# A nanobody against Boletales profilin

The target was profilin from Boletales, a fungal member of a family of small actin-binding proteins.

Target sequence: MSWQVYVDSNLVGTGKVARAAILGQKGGVWAASAGFTLTPEEQKAITAAFGNLGATQASGVRLAGQKFFVTRTDEVDSVIHGRKQNDGCTIVKTKQAILVTEYDAPTQAQESFTVVDGLAKYLRSVGY

Starting nanobody: DVQLVESGGGLVQPGGSLRLSCAYSGSISSIIVMDWYRQAPGKERELVAGIISIGPNYADSTNYADSVKGRFTISRDSAKNTVYLQMNSLKPEDTAVYYCNAPIFEGGGTKHYWGQGTQVTVSS

Structure prediction before any mutation:
């Protein structure tokens, strides 16, 4: 089984996601796009972020050394939306995984979210 | 392109056992879930059991329909690209065509790949 296919084909390969990683909620990077390296500190912070979305919105998130302002959180669907100038990130928690994604201009936040949300819904439907 | 082939069905008396196999081939790197379904004549297809890859360093997770819990066991042999359904203590109500299924994320949604099915008949 290869989780890398979801990163390469279903996220980055759509053209709506510039970089992506799939993390296990109990630790570990299951897959990541080339050059998208999250530090252990960043991985831990991302996992913890869903436990206090208010604090996360106040502090922002750091991905691969880049700081994003958190513009919106969704507790029901477990989503964190971030911005860095005209670029952004979409972070989605499922049952067992966390999808960590970034998009670059001119891709819009909503069109990138639609792609990430589609994969998240699939993973939840099959127990991930 | 994913292909699934079931085998191991047959006629068995109540209380007996059968082991079904689902061999999978093709683009198998995108398969993280394998499910067994069954369909009795005139009934809707129902989920029986599923086996799910959690992640690279974790044991597979399994789930069962209430009607088969304690009697059926799903397992996987990744070296043989095969999923098994061990069926014990079979009852007449287990009579159905059994299908294996792989739900795969394609084209922005879920695509289900199905085998052709194998008949299980439980009768005296």
């Amino acid at each position: 089984m290869s989780w890398q296919v979801y990163v390469d084909s279903n996220l980055v390969g759509t053209g709506k996601v510039a970089r992506a990683a799939i993390l296990g909620q109990k630790g570990g990077v299951w897959a990541a796009s080339a050059g998208f390296t999250l530090t252990p500190e960043e991985q831990k912070a991302i996992t913890a972020a869903f436990g206090n979305l208010g604090a996360t919105q106040a502090s922002g998130v750091r991905l691969a050394g880049q700081k994003f302002f958190v513009t919106r959180t969704d507790e029901v669907d477990s989503v964190i939306h971030g911005r860095k100038q005209n670029d952004g990130c979409t972070i989605v928690k499922t049952k067992q995984a966390i999808l960590v994604t970034e998009y670059d201009a001119p891709t819009q936040a909503q069109e990138s979210f639609t792609v990430v949300d589609g994969l998240a819904k699939y993973l939840r439907s099959v127990g991930y | 392109d994913v292909q699934l082939v079931e085998s191991g069905g047959g006629l068995v008396q109540p209380g007996g056992s059968l082991r079904l196999s689902c061999a999978y081939s093709g683009s198998i790197s995108s398969i993280i879930v394998m499910d067994w379904y069954r369909q009795a004549p005139g009934k809707e297809r129902e989920l029986v059991a599923g086996i799910i890859s959690i992640g690279p360093n974790y044991a597979d997770s399994t789930n069962y329909a209430d009607s088969v819990k304690g009697r059926f066991t799903i397992s996987r042999d990744s070296a043989k690209n095969t999923v098994y359904l061990q069926m014990n203590s079979l009852k007449p109500e287990d009579t159905a065509v059994y299908y294996c299924n792989a739900p795969i994320f394609e084209g922005g949604g879920t695509k289900h790949y199905w085998g052709q099915g194998t008949q299980v008949t439980v009768s005296s």

The site took in the target's N-terminal helix (Trp3 to Asn10), its C-terminal helix (Gly118 to Val126), the strand residue Trp30, and loop residues including Met1, Gly27 and Tyr128. Both chains are numbered sequentially, without an antibody numbering scheme.

All structures and outcomes were computed, by comparing predicted interfaces, and none was measured. Each step changed the template, meaning the best binder so far. The first template had no reliably predicted position on the target.

## 1. Gly55 to Tyr and Glu106 to Ser

For Gly55 to Tyr in CDR2 with Glu106 to Ser in CDR3, the model indicated impaired binding. The pair added a ring and removed a charge, but neither version docked convincingly, so contacts could not explain the decline. The template stayed.

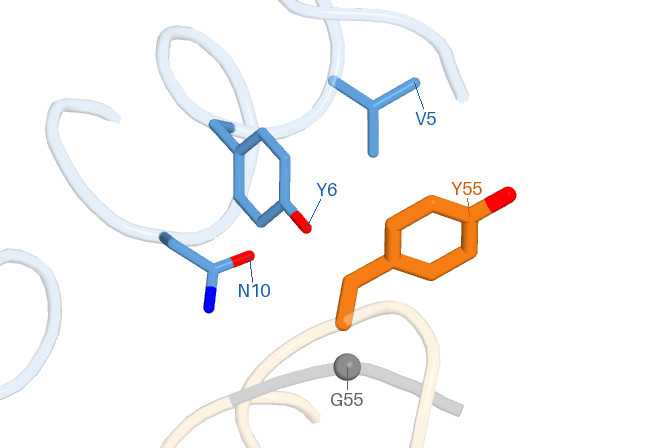
Gly55 to Tyr near target Val5, Tyr6 and Asn10, with the old binder laid onto the new pose (old side chain gray, new orange, target residues blue). Here and below, any dashes link polar atoms that lie close in one sampled model; a bond that most other predictions lack is treated as absent in the text.

## 2. Ile32 to Phe and Phe105 to Val

The predicted effect of Ile32 to Phe in CDR1 with Phe105 to Val in CDR3 was a reduction in binding. Aromatic bulk moved between loops, but the pose remained too uncertain to interpret. Neither change was kept.

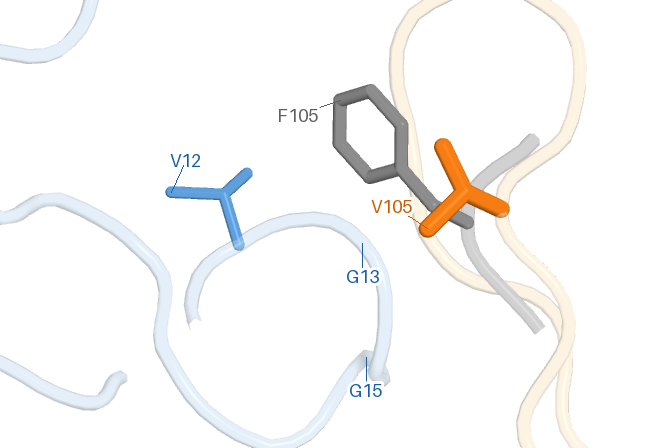
Phe105 to Val near target Val12, Gly13 and Gly15, with the old binder laid onto the new pose.

## 3. Ile54 to Gly and Gly55 to Pro

Changing Ile54 to Gly and Gly55 to Pro was thought to leave the nanobody better able to bind. A credible pose emerged, with these CDR2 residues near the target's tryptophans: Gly54 grazed Trp3, and Pro55 lay against Trp30. Proline rings pair well with aromatic faces, and a neighbouring glycine may have eased the turn. The pair entered the template.

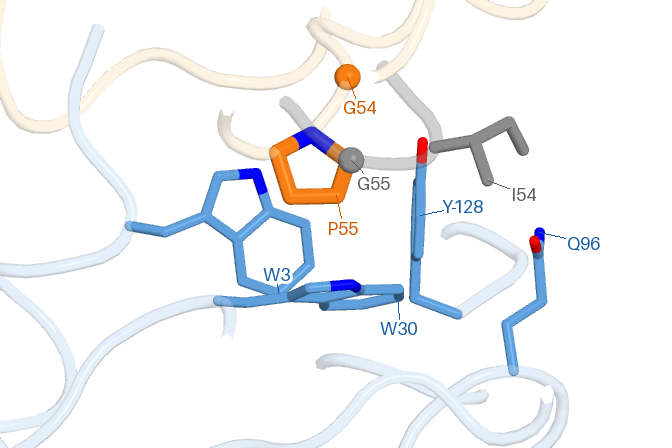
Ile54 to Gly and Gly55 to Pro beside target Trp3, Trp30 and Tyr128.

## 4. Ile28 to Leu and Phe105 to Ala

Ile28 to Leu in CDR1 with Phe105 to Ala was likely to make binding neither stronger nor weaker. Residue 28 traded a faint contact with target Met1 for one with Ser9. Phe105 had rested against target Asn10, Gly118, Leu119 and Tyr122; alanine retained Tyr122 and made a backbone hydrogen bond to Asn10. Binder Ser30 gained target Val5, while Pro103 left target Val126. The gains may have offset the missing ring, and the template stood.

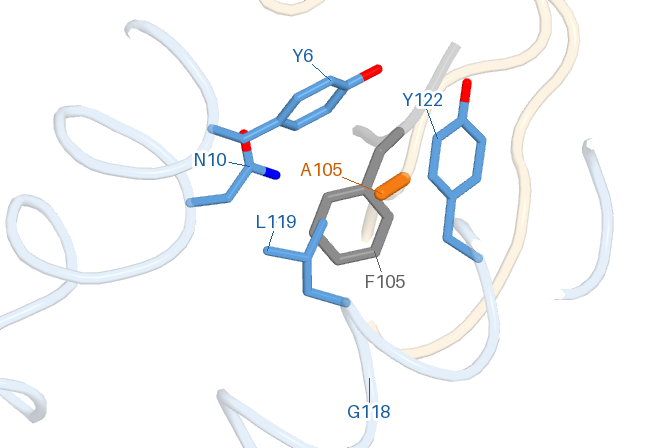
Phe105 to Ala beside target Asn10, Gly118, Leu119 and Tyr122.

## 5. Pro56 to Asp and Phe105 to Ser

Given Pro56 to Asp in CDR2 and Phe105 to Ser, the model expected greatly diminished binding. The pose became unreliable. Pro56 had made no lasting contact but may have shaped its loop, and since alanine had been tolerated at 105, ring loss alone was an inadequate explanation. Added polarity may have contributed. Both changes were dropped.

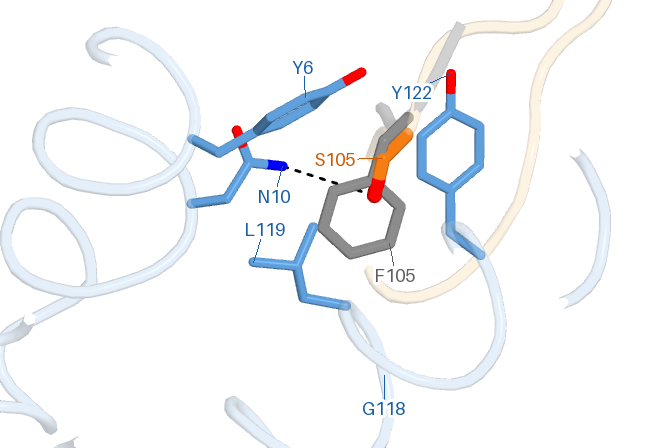
Phe105 to Ser with target Asn10, Leu119 and Tyr122.

## 6. Ile32 to Met and Pro56 to Phe

Ile32 to Met with Pro56 to Phe was predicted to be roughly affinity-neutral. Methionine, similarly sized and hydrophobic, preserved isoleucine's contacts with target Trp3 and Tyr6, while residue 56 still found no stable partner. The backbone hydrogen bond of binder Ser53 switched from target Trp3 to Tyr128. The template was retained.

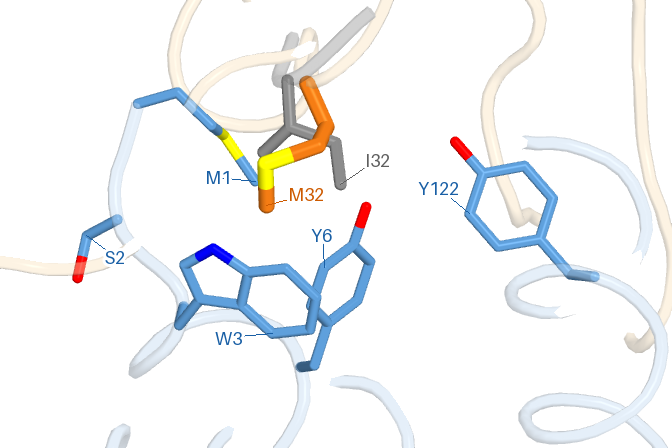
Ile32 to Met beside target Trp3 and Tyr6.

## 7. Ile32 to Ala and Thr110 to Val

For Ile32 to Ala with Thr110 to Val in CDR3, the model indicated impaired binding. Valine met target Tyr122 as threonine had, but alanine lost target Trp3 and only skimmed Met1, Tyr6 and Tyr122, suggesting that it was too short. Binder Ile31 and Arg76 left target Met1, Pro56 gained target Trp3, and the Ser53 bond again moved to target Tyr128. The pair was discarded.

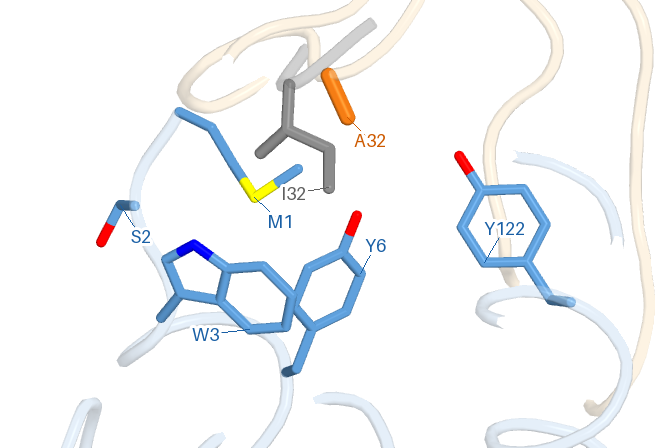
Ile32 to Ala beside target Met1, Trp3, Tyr6 and Tyr122.

## 8. Tyr58 to Lys and Thr110 to Asp

The computed effect of Tyr58 to Lys in CDR2 with Thr110 to Asp was a reduction in binding. Tyr58 had brushed target Gly28 and Thr110 had leaned on target Tyr122, but the variant could not be placed reliably. A carboxylate may have suited that aromatic neighbour poorly, although lysine's part was unknown. The template stayed.

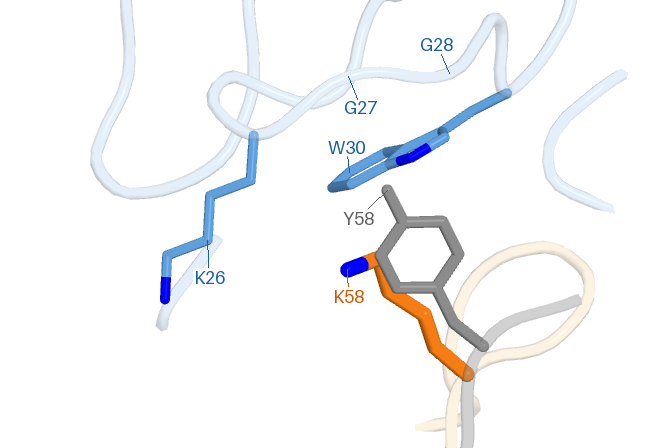
Tyr58 to Lys near target Lys26, Gly27, Gly28 and Trp30.

## 9. Phe105 to Leu and Thr110 to Phe

Changing Phe105 to Leu and Thr110 to Phe was thought to leave the nanobody much less able to bind. Both original residues had contacted target Tyr122, and without them no dependable pose remained. The replacements were hydrophobic, so shape, perhaps crowding at 110, seemed a likelier cause than polarity. Neither was kept.

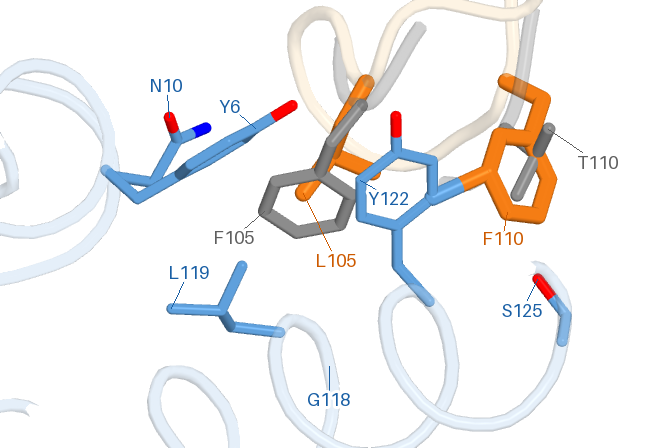
Phe105 to Leu and Thr110 to Phe with target Asn10, Leu119, Tyr122 and Ser125.

## 10. Ile52 to Val and Tyr58 to Arg

Ile52 to Val and Tyr58 to Arg, both in CDR2, were likely to make binding much stronger. Valine kept isoleucine's contact with target Tyr128. Where tyrosine had only brushed target Gly28, arginine lay against Trp30, plausibly because its flat, charged end suits an indole ring. Binder Pro55 also reached target Tyr128 and the Phe105 backbone bonded to target Asn10, although Pro103 left target Val126. Both changes joined the template.

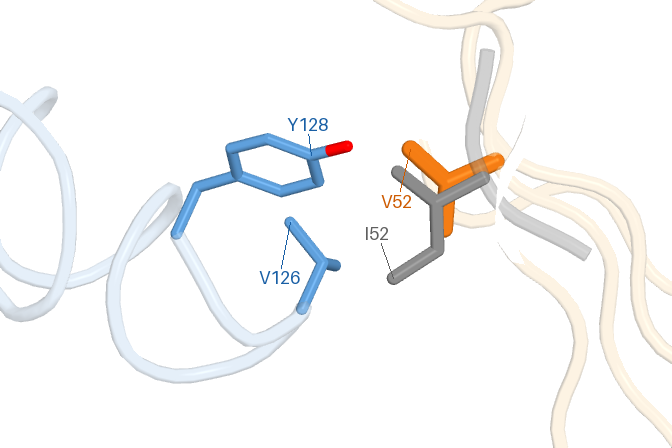
Ile52 to Val beside target Val126 and Tyr128.

## 11. Pro55 to Gly and Arg58 to Tyr

Given the reversions Pro55 to Gly and Arg58 to Tyr, the model expected greatly diminished binding. Proline had nestled among target Trp3, Trp30 and Tyr128, which glycine scarcely reached. Tyrosine still met target Trp30, and it both touched Lys26 and hydrogen-bonded to its backbone. Binder Pro103 regained target Val126, but Tyr24, Ile31 and Ile32 lost contacts with the target's N-terminus. Emptying the aromatic cluster probably contributed, and the template was retained.

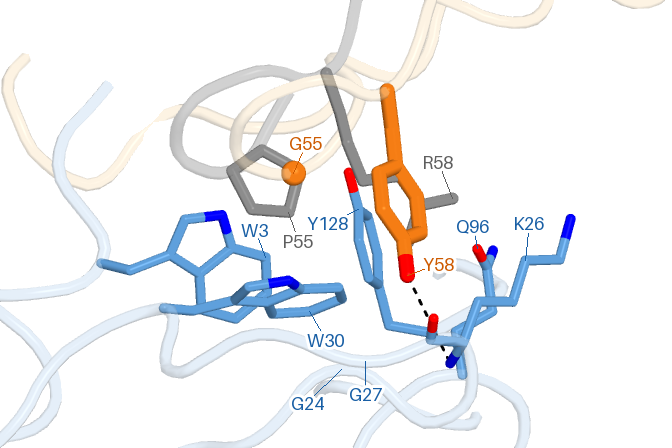
Pro55 to Gly and Arg58 to Tyr beside target Trp3, Lys26, Trp30 and Tyr128.

## 12. Ile104 to Leu and Thr110 to Ser

Ile104 to Leu with Thr110 to Ser, both in CDR3, was predicted to be affinity-reducing. Residue 104 stayed marginal to target Tyr122, while serine loosened its hold on that ring, presumably for want of threonine's methyl group. Binder Tyr24, Ile31 and Ile32 also left target Met1, though Ser53 gained a backbone bond to target Tyr128. The pair was dropped.

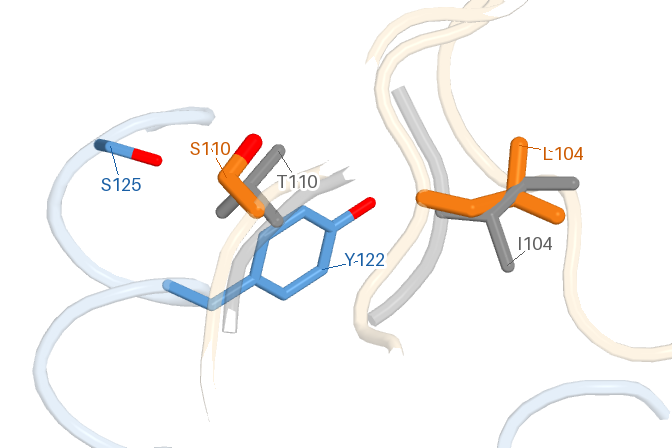
Ile104 to Leu and Thr110 to Ser beside target Tyr122 and Ser125.

## 13. Ser29 to Lys and Ser30 to Tyr

For Ser29 to Lys with Ser30 to Tyr in CDR1, the model indicated improved binding. Residue 29 remained peripheral, but binder Tyr30 settled against target Val5, which serine had only grazed. Covering this nonpolar side chain was a plausible source of the gain. Framework Ser61 also met target Tyr128, while binder Ile31, Ile32 and Ser53 withdrew from target Met1. Both changes were carried forward.

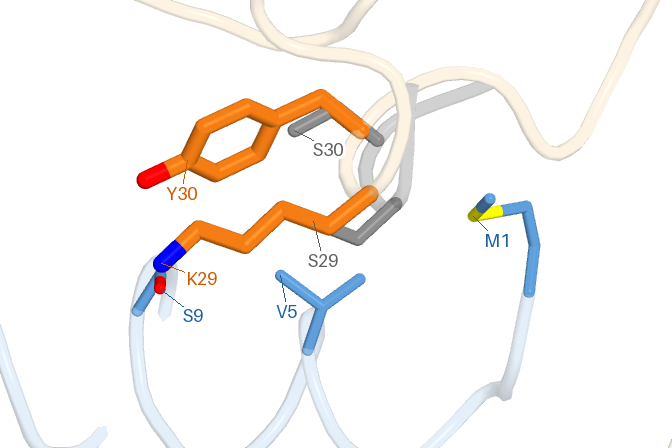
Ser29 to Lys and Ser30 to Tyr beside target Met1, Val5 and Ser9.

## 14. Lys29 to Ser and Arg58 to Tyr

The predicted effect of Lys29 to Ser with Arg58 to Tyr was a large reduction in binding. Either residue at 29 only skimmed target Met1 and Val5. In this template Arg58 both hydrogen-bonded to the target's Gly27 backbone and lay against Trp30; tyrosine kept only the bond. That pointed toward position 58, although it was not changed alone. The template stood.

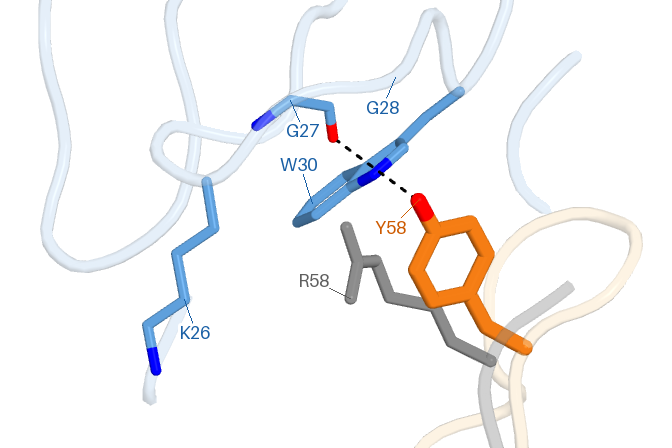
Arg58 to Tyr beside target Gly27 and Trp30.

## 15. Ile31 to Thr and Arg58 to Leu

Changing Ile31 to Thr in CDR1 and Arg58 to Leu was thought to leave the nanobody far less able to bind. Residue 31 made only faint contacts either way. Leucine kept target Trp30 but had no polar group to offer Gly27, suggesting that nonpolar contact alone was insufficient. Binder Ser53 and Phe105 lost their backbone bonds, and Ile32 replaced Ser61 against target Tyr128. Neither change was kept.

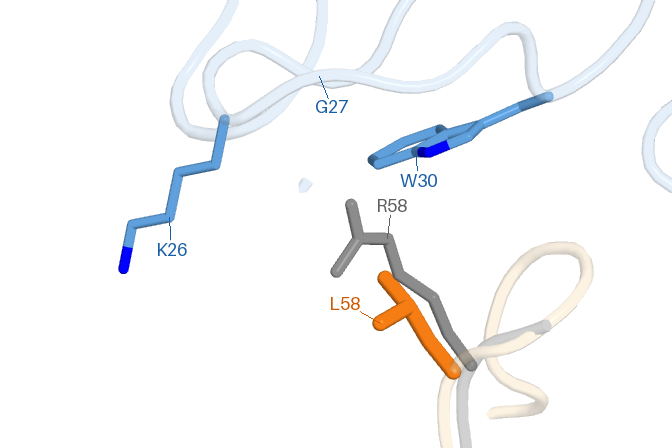
Arg58 to Leu beside target Gly27 and Trp30.

## 16. Ser53 to Asn and Phe105 to Tyr

Ser53 to Asn in CDR2 with Phe105 to Tyr was likely to leave binding about the same. Residue 53 kept its bond to target Trp3, which used the binder's backbone. Tyrosine preserved phenylalanine's contacts and added a hydrogen bond to the target's Gly118 backbone, perhaps only repaying the cost of stripping water from its hydroxyl. The template stayed.

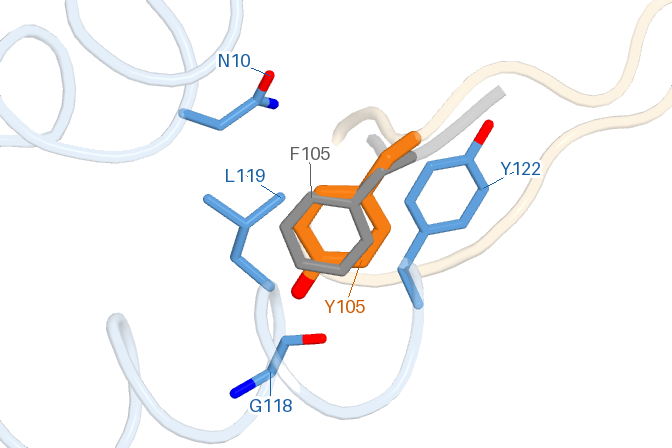
Phe105 to Tyr beside target Asn10, Gly118, Leu119 and Tyr122.

## What the target favored

The best design came from step 13 and carried Lys29, Tyr30, Val52, Gly54, Pro55 and Arg58. It had a confidently modelled interface and far better predicted binding than the start.

Final nanobody: DVQLVESGGGLVQPGGSLRLSCAYSGSIKYIIVMDWYRQAPGKERELVAGIVSGPPNRADSTNYADSVKGRFTISRDSAKNTVYLQMNSLKPEDTAVYYCNAPIFEGGGTKHYWGQGTQVTVSS

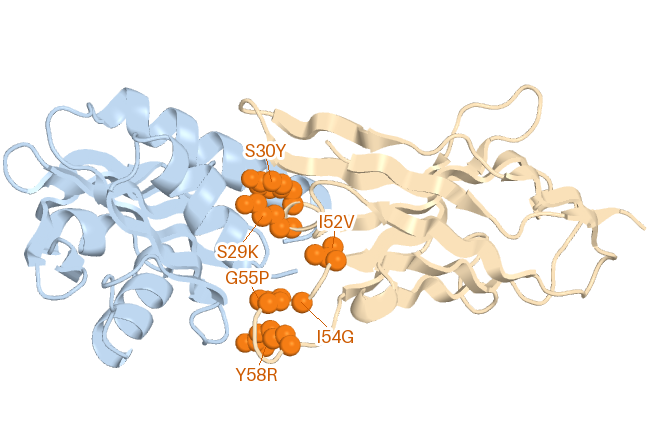
The whole final complex, with the target pale blue, the binder pale orange and side chains that differ from the start as orange spheres.

Because changes came in pairs, individual preferences remained inferences. In CDR2, the predictions favored Gly54 and Pro55 beside target Trp3 and Trp30, a branched hydrophobe at 52 against target Tyr128, and a backbone bond from 53 to target Trp3. At 58 they favored arginine, which could both cover target Trp30 and bond to Gly27.

In CDR1, they favored a ring at 30 over target Val5 and a medium-sized hydrophobe, isoleucine or methionine, at 32 against target Trp3 and Tyr6. In CDR3, phenylalanine or tyrosine at 105 spanned both target helices, though alanine was tolerated in one pairing, and threonine at 110 suited target Tyr122.

The predictions argued against glycine at 55, alanine at 32, replacing Arg58 with tyrosine or leucine, and the pairings that put serine, valine or leucine at 105 or altered Thr110.